# Editing a nanobody against a NifU family protein

The target was a NifU family protein from Candidatus Bathyarchaeota archaeon.

Target sequence: MYERVRRVLDEKVTPLLRAEGGFIKLIDVSEDGRVLVEMGGACAGCPFKQLTIKGFVERLVKQEVPEVREVQVLA

Starting nanobody, numbered sequentially along the chain: DVQLVESGGGLVQAGGSLRVSCAASGRTDSILAVGWFRQAPGKEREFVAAIEWYFGDTYYADSVKGRFTISRDSAKNTVYLQMNSLKPEDTAVYYCAAVVLFSAGPYSAEEIYNYWGQGTQVTVSS

This is the structural model for those sequences.
Amino acid sequence: MYERVRRVLDEKVTPLLRAEGGFIKLIDVSEDGRVLVEMGGACAGCPFKQLTIKGFVERLVKQEVPEVREVQVLA
Amino acid sequence: DVQLVESGGGLVQAGGSLRVSCAASGRTDSILAVGWFRQAPGKEREFVAAIEWYFGDTYYADSVKGRFTISRDSAKNTVYLQMNSLKPEDTAVYYCAAVVLFSAGPYSAEEIYNYWGQGTQVTVSS
Repeated sequence: MYERVRRVLDEKVTPLLRAEGGFIKLIDVSEDGRVLVEMGGACAGCPFKQLTIKGFVERLVKQEVPEVREVQVLA
Repeated sequence: DVQLVESGGGLVQAGGSLRVSCAASGRTDSILAVGWFRQAPGKEREFVAAIEWYFGDTYYADSVKGRFTISRDSAKNTVYLQMNSLKPEDTAVYYCAAVVLFSAGPYSAEEIYNYWGQGTQVTVSS
């Protein structure tokens, strides 16, 4: 599960965040399908844009790795 | 950067059909959505249709709903607008545009689109 999630983030999410001046880093994938990520860069101080990006990332990861239940952003 | 080139415009009789294409090149891995807008002479540019790049959800203006279909060929980085049952009121320059920055705004809002094509003329005669 970890490697499949990492691949989605690297191949599909990272290019999208680069346009924003941002990055994403995979921290952990639990056996129950919880994914923990760190996000940062130019959009780190904008809570509404960050929430929109989190929602998009979660939808995309679930589409590609159906075992994923949620994506959480490290606080 | 993203480059967008429209093609397939032309002259068509009322009631006819036409398909316009939007070919994307450059940093296409950054595209979130593609939309079609149109501008008739003396009028403001208006939203026609949009498609989400990765998710495939589609959106249509009420004036074209049921007559126009937006689609994407994932293998070719190309978005199509199939226009059926054309009316003289559909005469306009048709522009495609790409969203590459995350926004809370609706796909009908011009301001969320970051890159624009040059337009292709569609003329529907009586």

All structures and binding effects described here were computed rather than measured.

## Aspartate 29 to tryptophan and isoleucine 31 to leucine

Following these two CDR1 edits, aspartate 29 to tryptophan and isoleucine 31 to leucine, the complex showed improved predicted binding. The binder's Asp29 had rested against target Pro15, whereas Trp29 covered both Pro15 and Leu16, plausibly because an indole suits that nonpolar surface better than a carboxylate. Ile31 had only grazed target Leu16, and Leu31 made no lasting contact. Binder Tyr54 also traded target Leu16 for Phe56. This candidate alone could not apportion the credit, and both edits went into the reference, the best design so far.

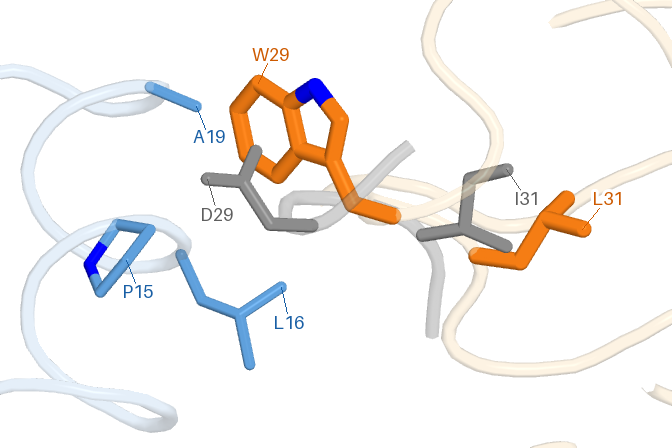
Aspartate 29 to tryptophan and isoleucine 31 to leucine, with old side chains in gray, new ones in orange, and target Pro15, Leu16 and Ala19 in blue. Throughout, dashed lines are the polar contacts of just the one model drawn; the text follows the consensus of the predictions, so the two can differ.

## Leucine 101 to methionine and phenylalanine 102 to lysine

The binder bearing leucine 101 to methionine and phenylalanine 102 to lysine, both in CDR3, was predicted to underperform the reference badly. Leu101 had lain against target Glu20. Phe102 had nestled among target Leu16, Leu17, Glu20, Thr52, Ile53 and Phe56, with a backbone hydrogen bond to Glu20. The candidate could not be placed reliably on the target and was dropped. Putting a charge into that largely hydrophobic pocket seemed the likelier problem, although the edits were not separated.

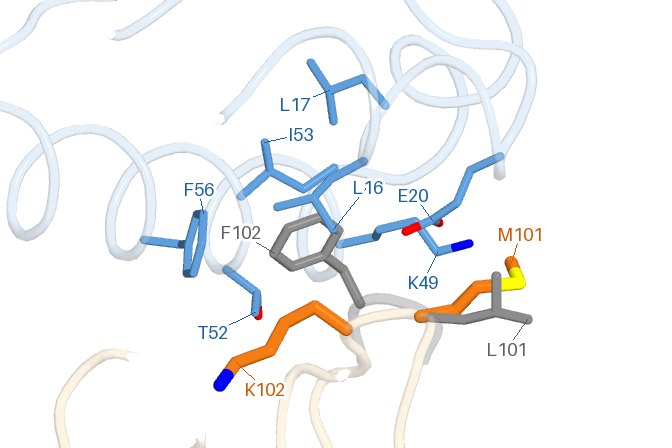
Leucine 101 to methionine and phenylalanine 102 to lysine, laid onto the earlier pose near target Leu16, Glu20, Ile53 and Phe56.

## Glutamate 52 to leucine and phenylalanine 55 to leucine

Against the target, the CDR2 variant with glutamate 52 to leucine and phenylalanine 55 to leucine was computed to perform far worse than the reference. Glu52 had formed a salt bridge with target Arg59, and Phe55 had leaned on target Phe56, Arg59 and Leu60. The leucines offered neither a charge nor an aromatic face, and no trustworthy pose emerged. Either loss could have been responsible, and neither edit was kept.

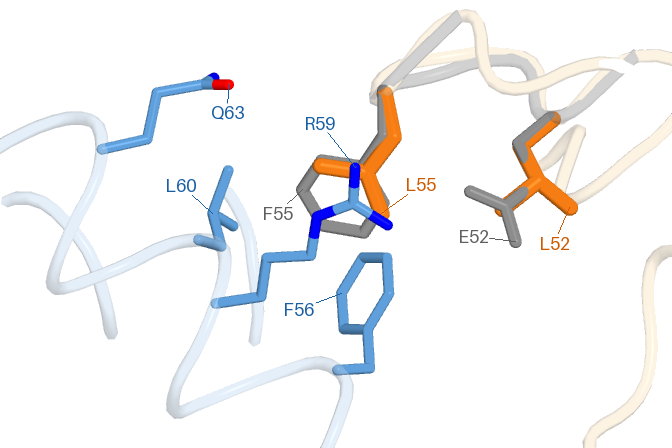
Glutamate 52 to leucine and phenylalanine 55 to leucine, laid onto the earlier pose beside target Phe56, Arg59, Leu60 and Gln63.

## Serine 30 to arginine

Changing serine 30 to arginine in CDR1 was expected to improve binding, and the edit joined the reference. Ser30 had just brushed target Leu16, while the longer arginine brushed Ala19 as well. Such light contacts, with no new salt bridge, did little to explain the gain.

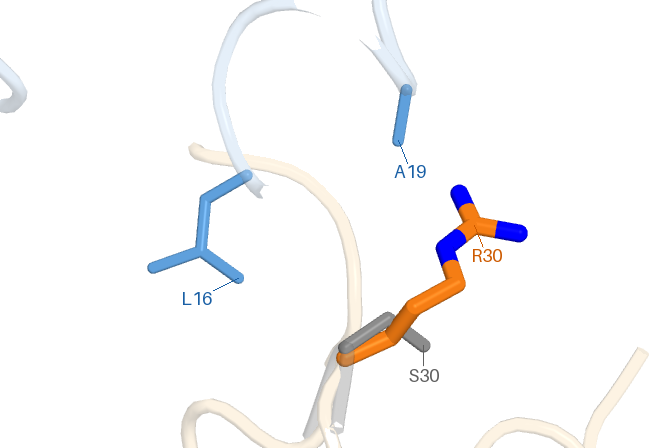
Serine 30 to arginine, beside target Leu16 and Ala19.

## Phenylalanine 55 to isoleucine and phenylalanine 102 to tyrosine

With phenylalanine 55 to isoleucine and phenylalanine 102 to tyrosine, the candidate looked like a far worse binder than the reference in the prediction. Both rings had been well engaged, Phe55 with target Phe56, Arg59 and Leu60, and Phe102 with the pocket around target Leu17 and Ile53. The new pose was too uncertain to read. Isoleucine may have covered its patch poorly, or the tyrosine hydroxyl may have been unwelcome in the pocket. Both phenylalanines stayed.

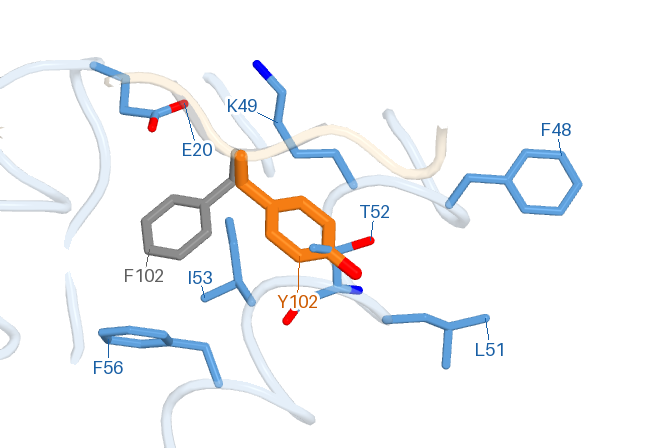
Phenylalanine 102 to tyrosine, laid onto the earlier pose among target residues including Glu20, Lys49, Thr52, Ile53 and Phe56.

## Leucine 32 to isoleucine and serine 103 to glycine

Following leucine 32 to isoleucine and serine 103 to glycine, the modelled complex showed severely impaired binding. In CDR1, Leu32 had touched target Leu16 and Phe56, while in CDR3, Ser103 had skimmed target Thr52. The candidate had no dependable placement and was set aside. Branching nearer the backbone might have spoiled the fit at 32, or glycine might have loosened the loop next to Phe102.

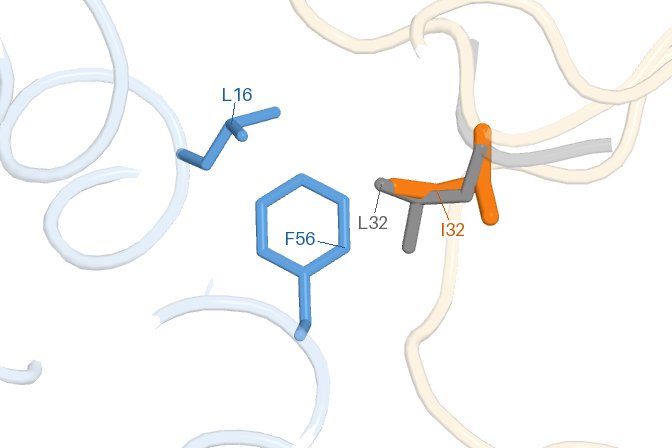
Leucine 32 to isoleucine, next to target Leu16 and Phe56.

## Arginine 30 to tryptophan

The binder bearing arginine 30 to tryptophan fell far below the reference in predicted binding and was discarded. Arg30 had only grazed target Leu16 and Ala19, yet with tryptophan the whole pose became uncertain. The indole accepted at neighboring position 29 was perhaps too bulky or too nonpolar here.

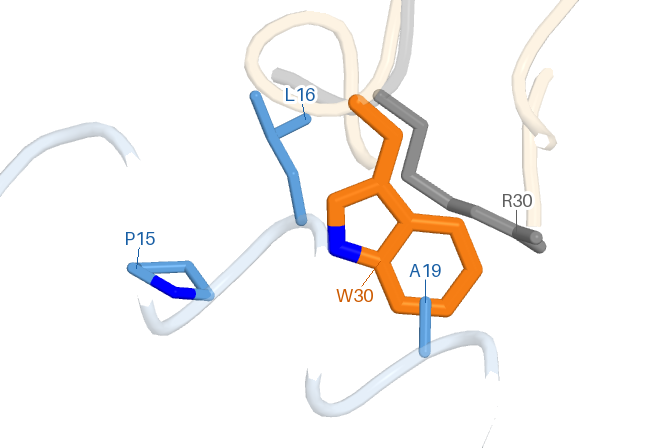
Arginine 30 to tryptophan, near target Pro15, Leu16 and Ala19.

## Arginine 30 to glycine

The arginine 30 to glycine variant was predicted to perform far worse against the target than the reference. Glycine removed the side chain that had reached toward target Leu16 and Ala19, and no reliable pose remained, so arginine stayed. Excess bulk could not account for this result. The position may instead have mattered for the shape of CDR1.

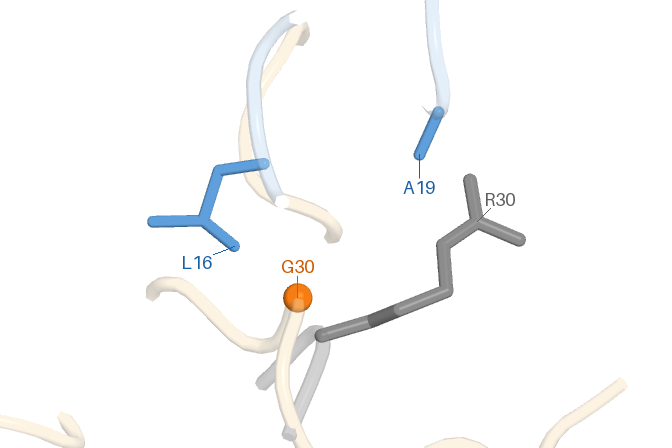
Arginine 30 to glycine, laid onto the earlier pose near target Leu16 and Ala19.

## Arginine 30 to lysine

Changing arginine 30 to lysine was expected to weaken binding, and the reference stood. Lysine kept the positive charge and the same glancing contacts with target Leu16 and Ala19, so the contacts did not explain the difference. With serine, tryptophan and glycine also inferior, the series suggested a preference for arginine's long, guanidinium-tipped side chain that went beyond charge.

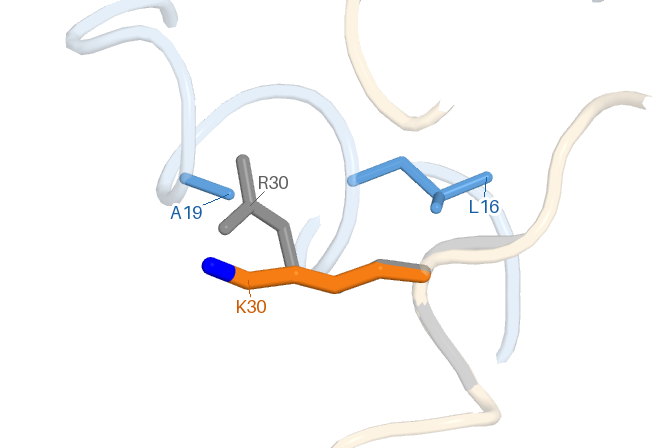
Arginine 30 to lysine, beside target Leu16 and Ala19.

## Serine 103 to lysine

The serine 103 to lysine variant looked like a worse binder than the reference when modelled, and was not retained. Both side chains made only marginal contact with target Thr52. Lysine therefore added length and charge without finding a partner, though the contacts revealed no specific penalty.

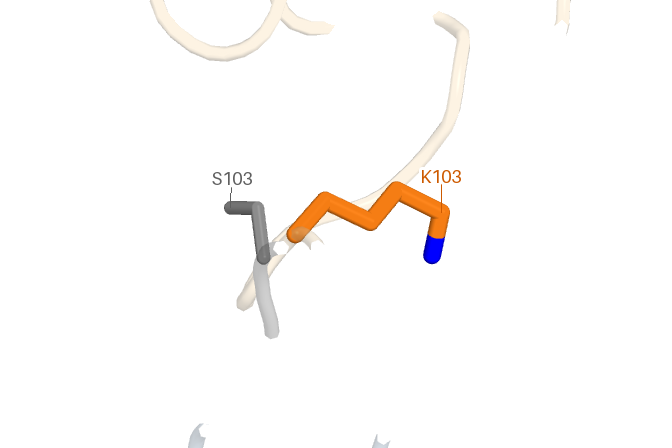
Serine 103 to lysine, with no target residue close enough to be drawn.

## Glycine 105 to leucine

Following glycine 105 to leucine in CDR3, the complex showed better computed binding, and this candidate became the reference. Neither residue made sustained contact with the target. However, binder Ala104 now settled against target Phe48, while binder Phe102 lost touch with target Thr52. The benefit was probably indirect, with the less flexible leucine favoring a loop shape that brought its neighbor onto the target.

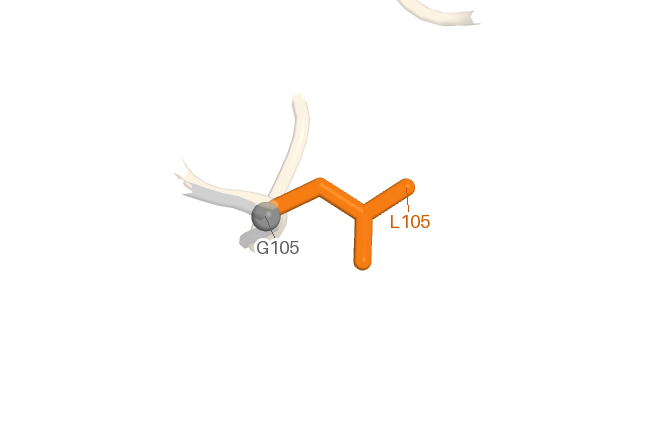
Glycine 105 to leucine, with no target residue near enough to appear.

## Leucine 101 to arginine

The binder bearing leucine 101 to arginine was predicted to perform much like the reference, which remained unchanged. Arginine lay against target Glu20 just as leucine had. Despite the opposite charges, no salt bridge appeared, suggesting that the aliphatic part of either side chain was enough for this contact.

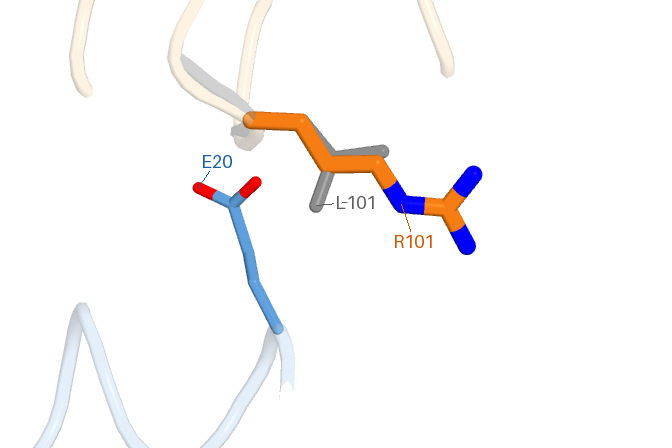
Leucine 101 to arginine, alongside target Glu20.

## Tryptophan 29 to leucine

Against the target, the tryptophan 29 to leucine variant did far worse than the reference in the prediction, and was dropped. Trp29 had spread across target Pro15 and Leu16, whereas leucine lost Pro15 and scarcely reached Leu16. Hydrophobicity alone seemed insufficient, and the breadth of the indole probably mattered.

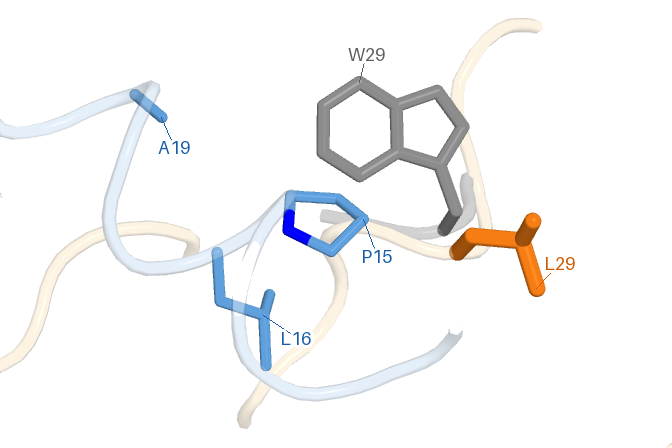
Tryptophan 29 to leucine, near target Pro15, Leu16 and Ala19.

## Leucine 32 to tyrosine and tyrosine 54 to histidine

Together, leucine 32 to tyrosine and tyrosine 54 to histidine were expected to weaken binding greatly. Leu32 had contacted target Leu16 and Phe56, and Tyr54 in CDR2 had rested on the same Phe56. The candidate yielded no credible pose, so neither edit was carried forward. Tyrosine may have crowded a space suited to leucine, but the histidine could also have been at fault.

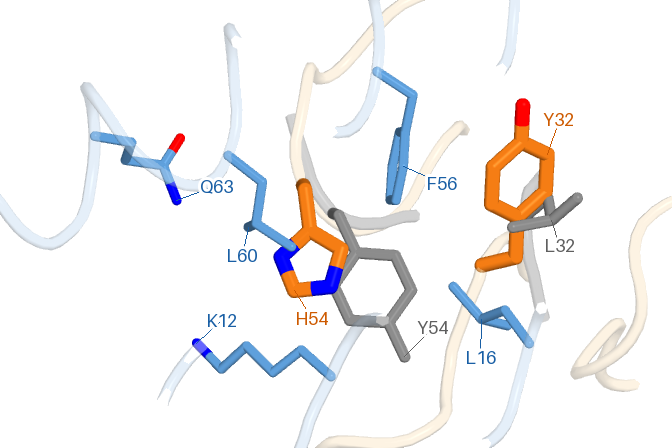
Leucine 32 to tyrosine and tyrosine 54 to histidine, with target Lys12, Leu16, Phe56, Leu60 and Gln63.

## Tryptophan 29 to aspartate

The tryptophan 29 to aspartate variant looked, by prediction, like a far worse binder than the reference. Restoring the starting residue removed the ring covering target Pro15 and Leu16 and left the binder's position uncertain, so tryptophan stayed. Because Leu31 was still present, this supported Trp29 as the likely source of the first candidate's gain.

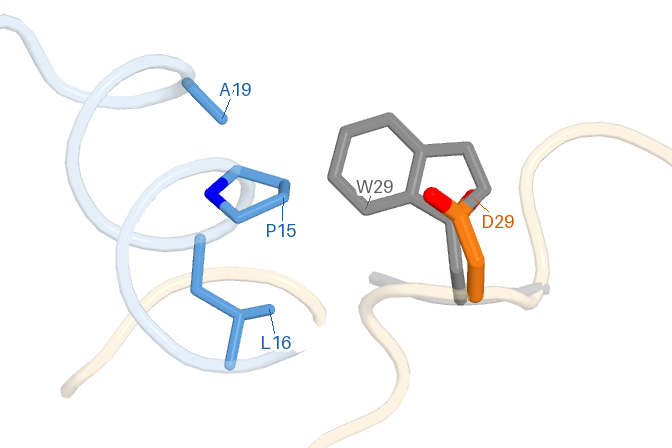
Tryptophan 29 to aspartate, laid onto the earlier pose near target Pro15, Leu16 and Ala19.

## Tyrosine 54 to glutamine and leucine 101 to arginine

Following tyrosine 54 to glutamine and leucine 101 to arginine, the complex showed improved predicted binding, and both edits were kept. Tyr54 had contacted target Phe56, while Gln54 reached both Phe56 and Leu60, perhaps helped by its slimmer, more flexible side chain. Arg101 again lay against target Glu20. Since that edit had been about neutral alone, glutamine probably supplied the gain, though the two may have cooperated.

Elsewhere, binder Trp29 exchanged target Leu16 for Ala19, binder Leu32 lost target Phe56, and binder Glu52 gave up its salt bridge to target Arg59. That bridge was apparently dispensable in this setting.

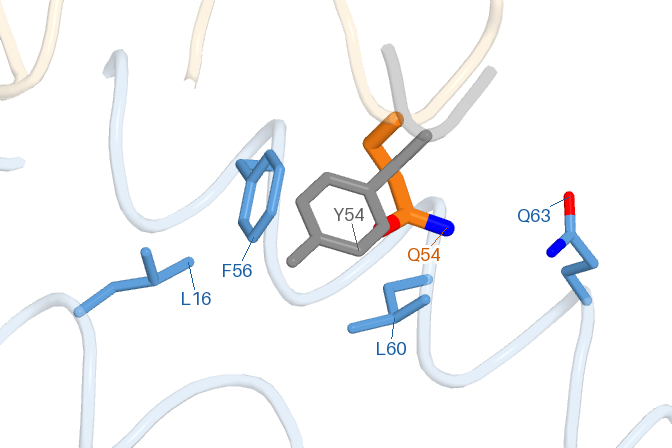
Tyrosine 54 to glutamine, with target Leu16, Phe56, Leu60 and Gln63.

## What this target wants from a binder

The last candidate was the best overall, with a confidently modelled interface and far better predicted binding than the start. It carried Trp29, Arg30, Leu31, Gln54, Arg101 and Leu105 as its new residues.

Final sequence: DVQLVESGGGLVQAGGSLRVSCAASGRTWRLLAVGWFRQAPGKEREFVAAIEWQFGDTYYADSVKGRFTISRDSAKNTVYLQMNSLKPEDTAVYYCAAVVRFSALPYSAEEIYNYWGQGTQVTVSS

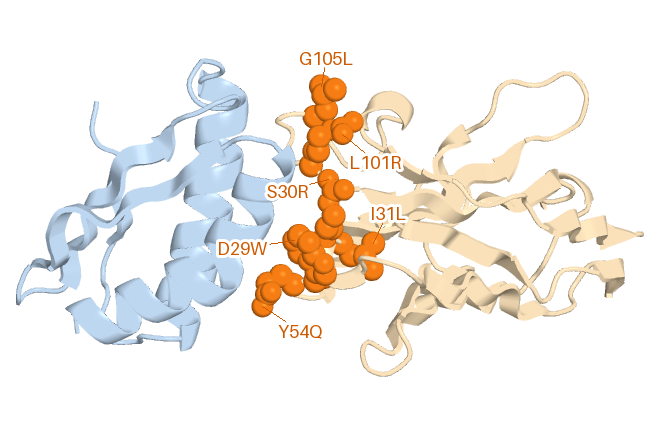
The whole final complex, with the target in pale blue, the binder in pale orange, and side chains that differ from the start as orange spheres.

The predictions favored nonpolar coverage of the target's helices. At the center, binder Phe102 sat among target Leu16, Leu17, Lys49, Ile53 and Phe56, with a backbone hydrogen bond to Glu20. Binder Phe55 covered target Phe56, Arg59 and Leu60, and Leu32 met target Leu16. Every candidate that replaced one of these binder residues fared far worse, although each carried a second edit. The clearest evidence was at binder position 29, where a broad aromatic ring over target Pro15 was strongly preferred to leucine or aspartate.

Around this core, the predictions favored binder Gln54 against target Phe56 and Leu60, with Asp57 keeping its salt bridge to target Arg59. In CDR3, Ser103 made a backbone hydrogen bond to target Thr52, Ala104 met target Phe48, and position 101 accepted leucine or arginine. Binder Arg30 and Leu105 helped despite little or no direct contact. The choices to avoid, on these predictions, were shrinking Trp29, disturbing the phenylalanines or Leu32, placing lysine at 103, and replacing Arg30, even with another positive residue.